Fitting an antibody to a greasy patch with a charged rim

How does a binder cover a hydrophobic patch while accommodating the charges around it? That was the problem posed by this site on a glyoxalase/bleomycin resistance protein/dioxygenase from Bacillaceae. Its strands carried valine and phenylalanine beside lysine, glutamate and arginine, and a neighbouring glycine-rich loop offered backbone groups for hydrogen bonding. Burying nonpolar surface is generally favorable, but stripping water from a polar group is costly unless it finds a new partner.

Target sequence: MVLKRLDTVCLMVKDIERAGCWYEKSLDLKEVFRGNGYRVLAPEAGGVPITLEEGVPESGGSYPIFFVENAEQVHDALKQRGVKTSAVQTDKDNRFFDFWDPDGNRMQVCYYIE

Starting antibody Fv: VH: DVQLQESGPSLVKPSQTLSLTCSVTGDSITSSLWSWIRKFPGNRLEYMGFVFDEWKNKYNPSLKSRISITRDTSKNQYYLDLNSVTTEDTATYYCANLVDDYWGQGTLVTVSA VL: DIVLTQSPATLSVTPGNSVSLSCRASQSVSDAVHWYQQKSHESPRLLIKYASQSISGIPSRFSGSGSGTDFTLSINSVETEDFGMYFCQQRFDMQITFGGGTKLEIK

Structures and outcomes alike came from computation, not experiment. HC and LC mark the antibody's heavy and light chains, each numbered sequentially, and residues without a chain label belong to the target. Each mutant was compared with the reference, meaning the best design up to that point.

1. HC F50W with LC Y50E was predicted to make the antibody bind about as well as the starting design. HC Trp50 rested on Phe33, as the phenylalanine had. LC Tyr50 had hydrogen-bonded to Glu31 and lain against Arg34, whereas the new glutamate formed a salt bridge with Arg34 but sat near the negative charge of Glu31. Attraction and repulsion may have cancelled. The starting design remained the reference.

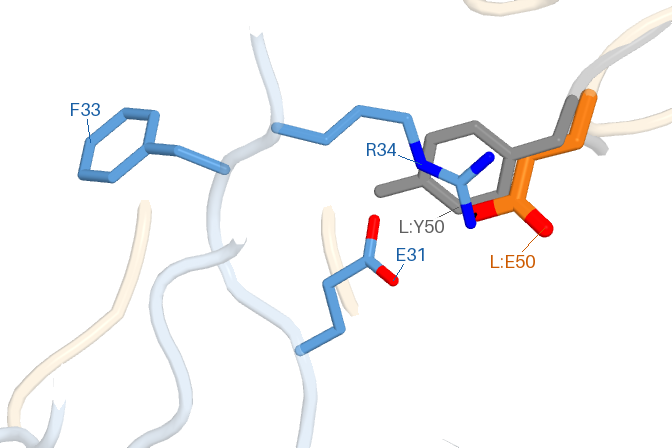
LC Y50E beside Glu31, Phe33 and Arg34, with the old side chain in gray, the new one in orange and target residues in blue. Dashes in these pictures mark polar contacts in a single prediction; the description keeps to bonds found in a majority of the models.

2. The mutant carrying HC L33S and LC M94L showed greatly reduced predicted binding. HC Leu33, in CDR-H1, had covered Val32 and Phe33, while LC Met94 reached Phe33 from CDR-L3. The mutant could not be placed reliably, so its contacts were unknown, but a small polar serine would plausibly cover that patch poorly. Neither edit was kept.

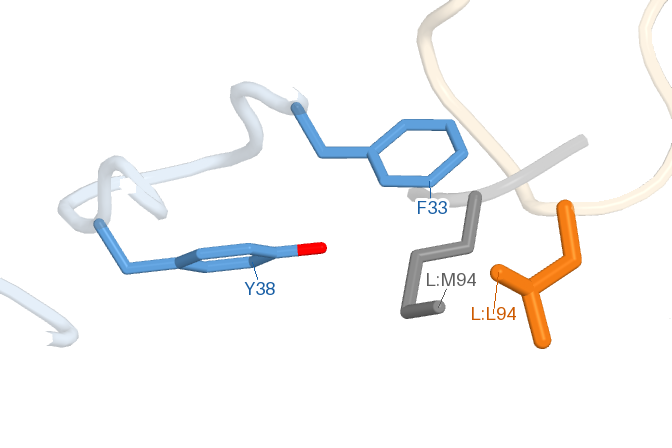
LC M94L near Phe33 and Tyr38, with the mutant laid onto the reference pose.

3. Relative to the reference, HC L33I with LC Y50T gave a poorer predicted binder and was dropped. No dependable pose emerged. Isoleucine preserved the hydrophobic character facing Val32 and Phe33 but changed its shape, and threonine was probably too short to reproduce the tyrosine's contacts with Glu31 and Arg34. Either could have been responsible.

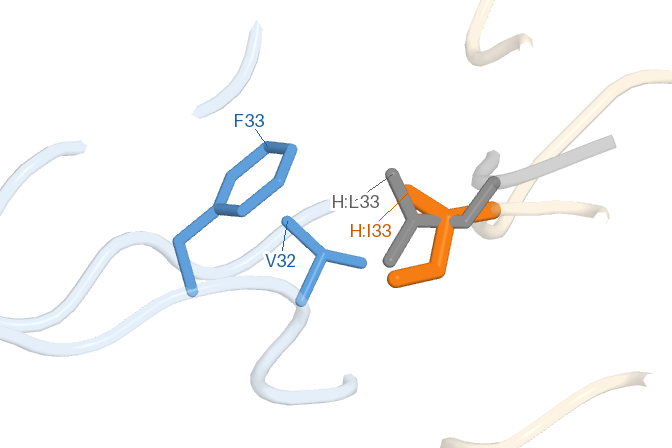
HC L33I next to Val32 and Phe33.

4. Against the target, HC S32N with LC M94Y made for a better binder in the model. Where the methionine had met only Phe33, LC Tyr94 spread across Phe33, Tyr38 and Val40, and LC Ala32 also gained contact with Arg34. HC position 32 had no consistent partner before or after. The broader aromatic packing was therefore the likelier explanation, although it was not tested alone. This mutant became the reference.

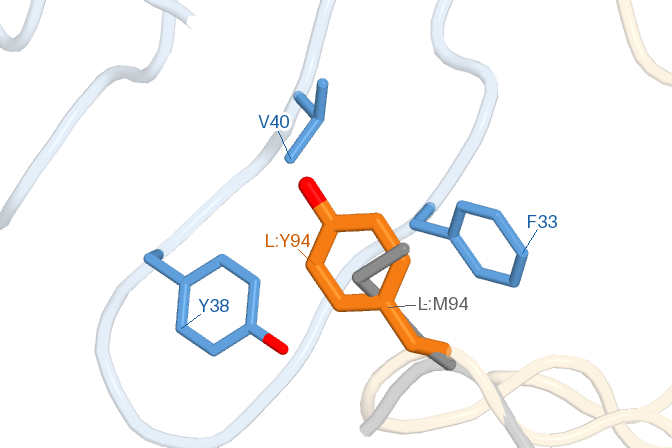
LC M94Y with Phe33, Tyr38 and Val40.

5. In silico, the affinity of the mutant combining HC S31G, HC F52L and LC S30D was on par with the reference. HC Ser31 had touched Gly46 and hydrogen-bonded to the Gly47 backbone, while glycine only skimmed the surface. HC Leu52 lost the phenylalanine's packing against Val32 and Pro49, LC Asp30 grazed Gly35, and HC Asp27 came near the like-charged Glu44. The contacts did not explain why these changes cost so little. The reference stayed.

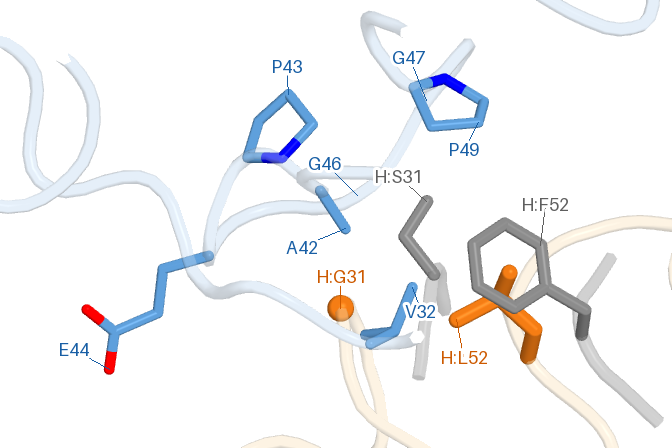
HC S31G and HC F52L among Val32, Ala42, Glu44, Gly46, Gly47 and Pro49.

6. HC S31G, HC L33V and LC R91W together were predicted to make the antibody bind far better. HC Gly31 again gave up the serine's hydrogen bond, and the smaller HC Val33 still covered Val32 and Phe33. LC Trp91 settled against Phe33, which the arginine had merely brushed. HC Phe52 extended its reach to Phe33 and Ala42, although some packing elsewhere was lost, including that of HC Val99 on Val32. Trimming CDR-H1 may have let the aromatic rings sit closer. All three edits entered the reference.

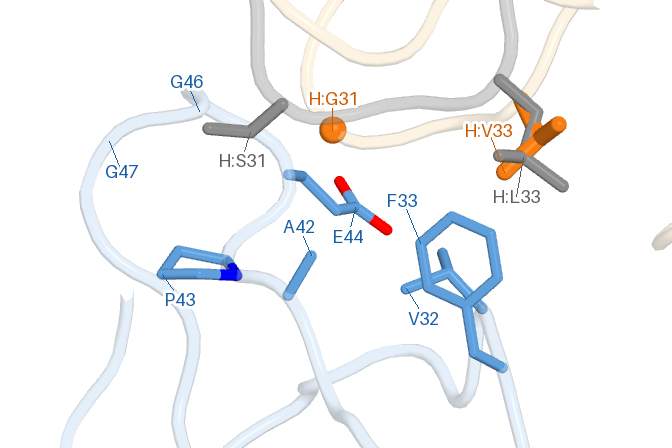
HC S31G and HC L33V facing Val32, Phe33, Ala42, Glu44 and Gly46.

7. The mutant with HC V33Q, HC K56V and LC Y94W showed much weaker computed binding and was discarded. Without a trustworthy pose, the causes could only be inferred. Glutamine put a polar amide where valine had met Val32 and Phe33, losing HC Lys56 removed a salt bridge to Asp7, and tryptophan may have been too bulky for the tyrosine's place beside Phe33.

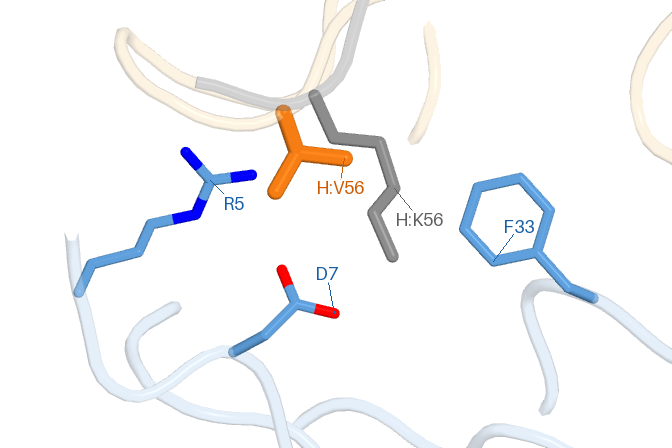
HC K56V near Arg5, Asp7 and Phe33, with the mutant laid onto the reference pose.

8. Compared with the reference, HC G31D plus LC Y50R produced a far poorer predicted binder. Its position on the target was uncertain. HC Gly31 had lain close to Glu44, so an aspartate risked both crowding and repulsion. LC Tyr50 had leaned on Arg34, where arginine would bring positive charges together. Neither edit went forward.

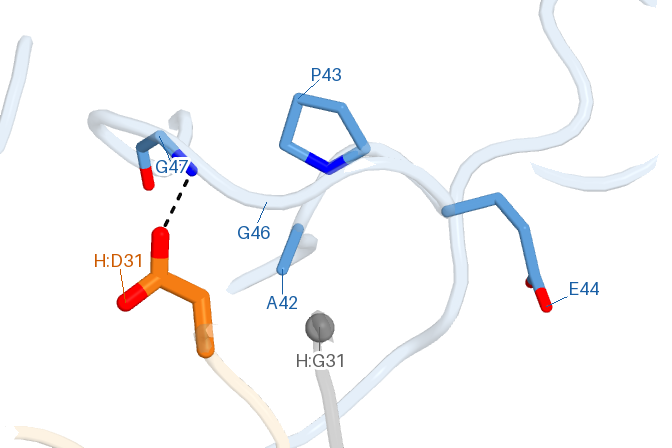
HC G31D beside Ala42, Pro43, Glu44, Gly46 and Gly47.

9. HC T30V, LC D93S and LC Y94G made for a much worse binder in the model and were not retained. There was no reliable complex to inspect, but each edit removed interacting groups. Valine lacked the hydroxyl of HC Thr30, a residue that had hydrogen-bonded to the Glu44 backbone. Serine might not reach Tyr38 as LC Asp93 had, and glycine left no side chain to lay against Phe33.

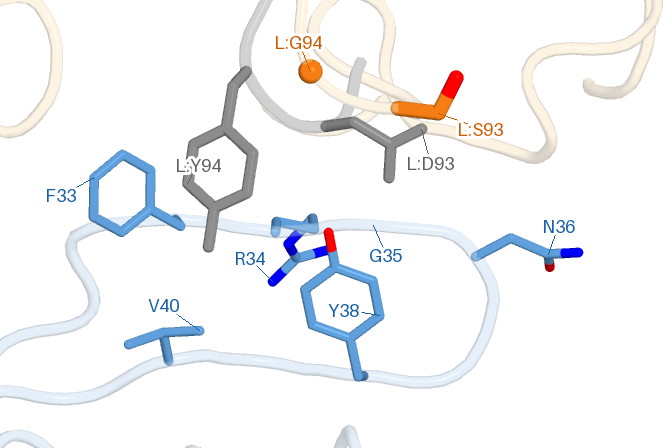
LC D93S and LC Y94G with Phe33, Arg34, Tyr38 and Val40.

10. With HC F52W, HC W55F and LC D93E, computed affinity declined. HC Trp52 kept Val32, Phe33 and Pro49 but lost Ala42, while HC Phe55 stayed against Arg5 and added a backbone hydrogen bond to it. LC Glu93 preserved the backbone pairing with Arg34 but not the hydrogen bond to Tyr38. HC Thr30 also let go of Glu44 and Ala45, and HC Val33 of Val32, perhaps because the larger ring displaced CDR-H1. The reference was unchanged.

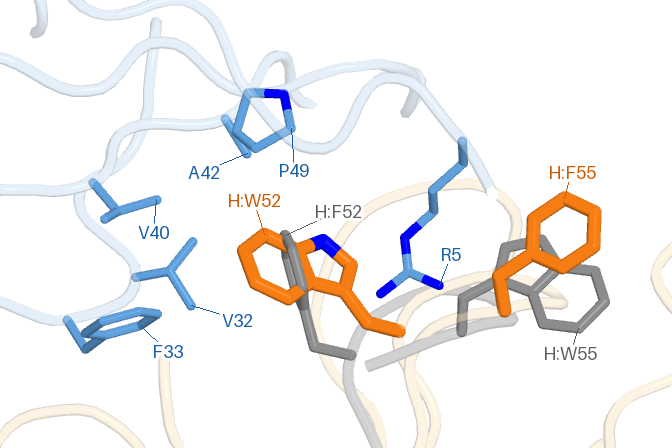
HC F52W and HC W55F among Arg5, Val32, Phe33, Val40, Ala42 and Pro49.

11. HC F52W paired with LC Y94V was expected to make the antibody bind far worse, and the pair was set aside. The previous mutant had held a defined pose with the same tryptophan, while this one did not. That cast suspicion on LC Val94, probably too short to replace a ring against Phe33, although the two mutants also differed elsewhere.

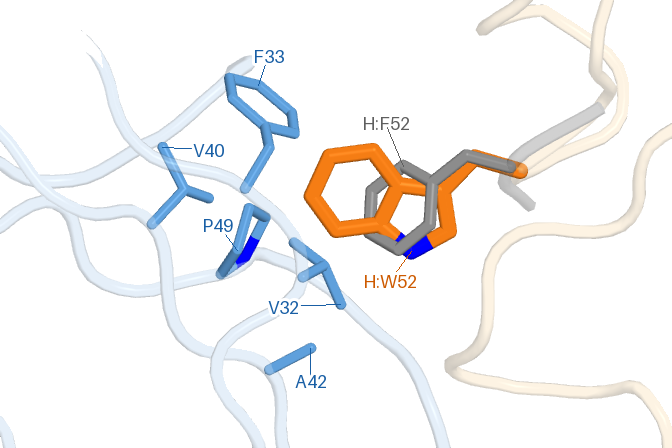
HC F52W with Val32, Phe33, Val40, Ala42 and Pro49.

12. The mutant bearing HC G31E, HC D53N and HC D100F showed sharply reduced predicted binding and was not kept. It had no well-defined pose. Phenylalanine could not maintain the salt bridge from HC Asp100, in CDR-H3, to Lys30, and HC Glu31 again introduced an acid near Glu44. HC Asp53 had only grazed Gly46 and Gly47, so its amide seemed the mildest change.

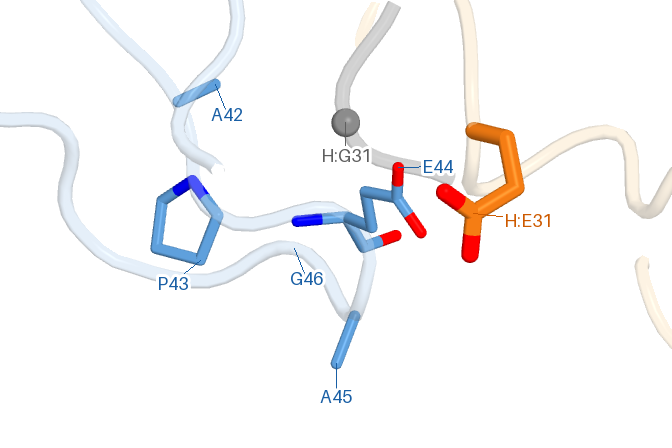
HC G31E beside the stretch from Ala42 to Gly46, with the mutant laid onto the reference pose.

13. Relative to the reference, HC V33L, HC F52L and LC S30D yielded a much poorer modelled binder and were dropped. No pose could be trusted. The LC serine had lacked a regular partner, but HC Phe52 had spanned Val32, Phe33, Ala42 and Pro49. Leucine there had been tolerated in mutant 5, so either the ring mattered more in this setting or restoring HC Leu33 spoiled the fit. This sequence differed from mutant 5 only by LC Trp91, suggesting that the tryptophan alone could not deliver the gain of mutant 6.

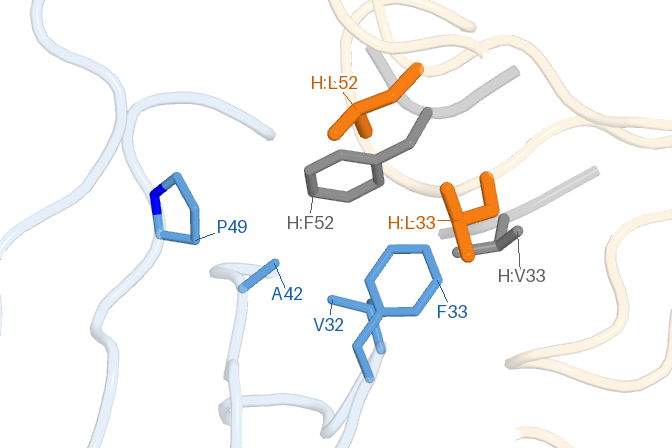
HC F52L and HC V33L facing Val32, Phe33, Ala42 and Pro49.

14. Against the target, HC D53Y, HC E54G and LC W91K made for a better predicted binder. Unlike the aspartate, HC Tyr53 lay against Asp7, Gly47, Val48 and Pro49 and hydrogen-bonded to the Leu6 backbone. HC Gly54 bonded through its backbone to Arg5, where glutamate had made no lasting contact, and HC Trp55 moved from Arg5 onto Phe33 and Val40. LC Lys91 gave up the packing on Phe33 and only brushed Val32 and Arg34. The remodelled CDR-H2 apparently outweighed that loss, and this mutant became the reference.

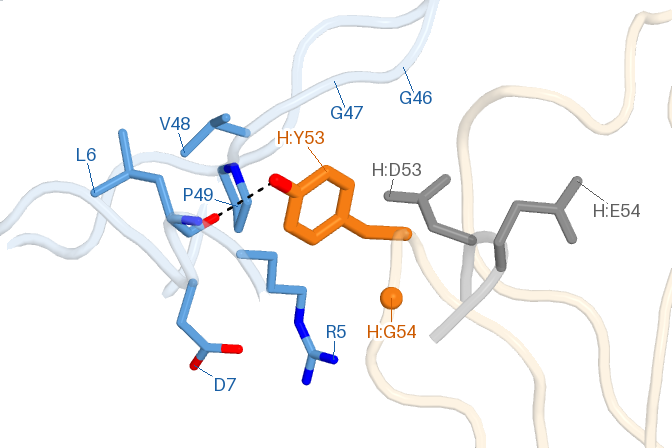
HC D53Y and HC E54G with Arg5, Leu6, Asp7 and the loop from Gly46 to Pro49.

15. In silico, HC G31S, HC V99I and LC Y50R lowered affinity steeply. HC Ser31 gained a hydrogen bond to the Glu44 backbone, while HC Thr30 lost its bond to the Ala45 backbone. HC Ile99 reached Lys30 as well as Val32. LC Arg50 replaced a hydrogen bond to Glu31 with a salt bridge, but lay against the positive Arg34. That repulsion may have contributed, here as in mutant 8, though the contacts did not fully explain so large a drop. The reference held.

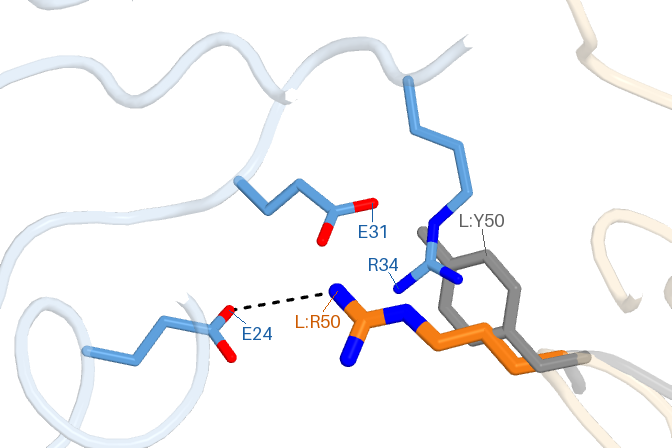
LC Y50R near Glu24, Glu31 and Arg34.

16. The mutant combining HC G31L, HC Y53F and LC Y94S showed far weaker predicted binding and was discarded. It could not be positioned with confidence. Leucine may have crowded the loop from Glu44 to Gly46, phenylalanine lacked the hydroxyl to bond with Leu6, and serine was unlikely to span Phe33, Tyr38 and Val40.

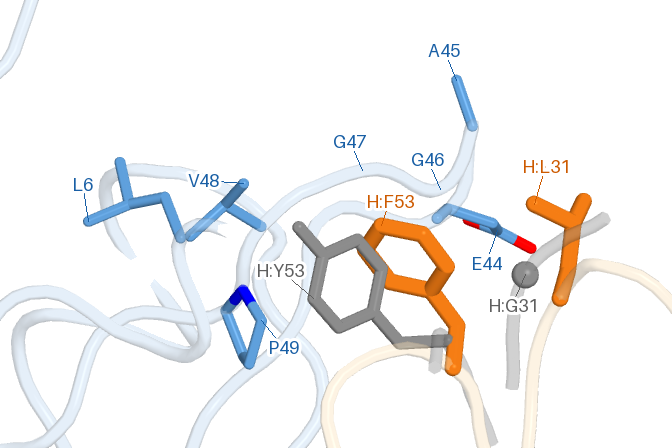
HC Y53F and HC G31L beside Leu6 and the loop from Glu44 to Pro49.

The best design overall was mutant 14, predicted to bind far better than the start and with a confidently modelled interface. It carried HC S31G, S32N, L33V, D53Y and E54G, together with LC R91K and M94Y.

Final sequence: VH: DVQLQESGPSLVKPSQTLSLTCSVTGDSITGNVWSWIRKFPGNRLEYMGFVFYGWKNKYNPSLKSRISITRDTSKNQYYLDLNSVTTEDTATYYCANLVDDYWGQGTLVTVSA VL: DIVLTQSPATLSVTPGNSVSLSCRASQSVSDAVHWYQQKSHESPRLLIKYASQSISGIPSRFSGSGSGTDFTLSINSVETEDFGMYFCQQKFDYQITFGGGTKLEIK

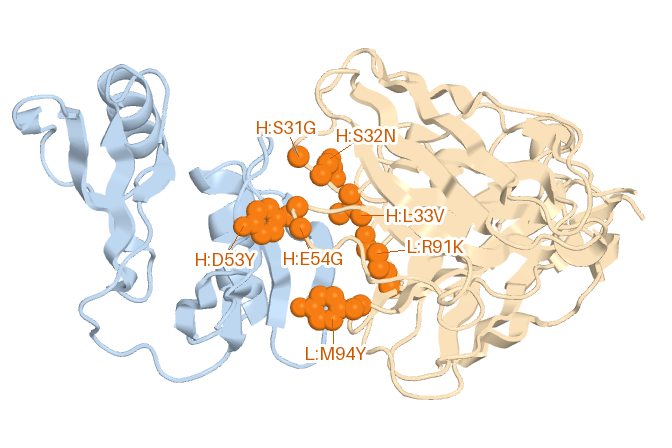
The whole final complex, with the target in pale blue, the antibody in pale orange and side chains that differ from the start as orange spheres.

What did this target want from a binder? Because edits always came in groups, the preferences at single positions remained inferences. The predictions favored a largely aromatic cover over Val32 and Phe33, built from HC Phe50, HC Phe52, HC Trp55 and LC Tyr94, with compact valines at HC 33 and HC 99. They also favored tyrosine at HC 53, combining ring packing with a hydrogen bond to Leu6, and glycines at HC 31 and HC 54, next to the target's loops.

Around the rim, the favored design paired HC Asp100 with Lys30 and LC Asp31 with Arg34, bonded LC Asp93 to Tyr38 and the Arg34 backbone, and kept a neutral LC Tyr50 by the opposite charges of Glu31 and Arg34. The predictions argued against polar residues at HC 33, acidic or bulky ones at HC 31, tryptophan at HC 52 and arginine at LC 50. They also argued for leaving LC Tyr94 in place, since every mutant that replaced it was predicted to bind far worse.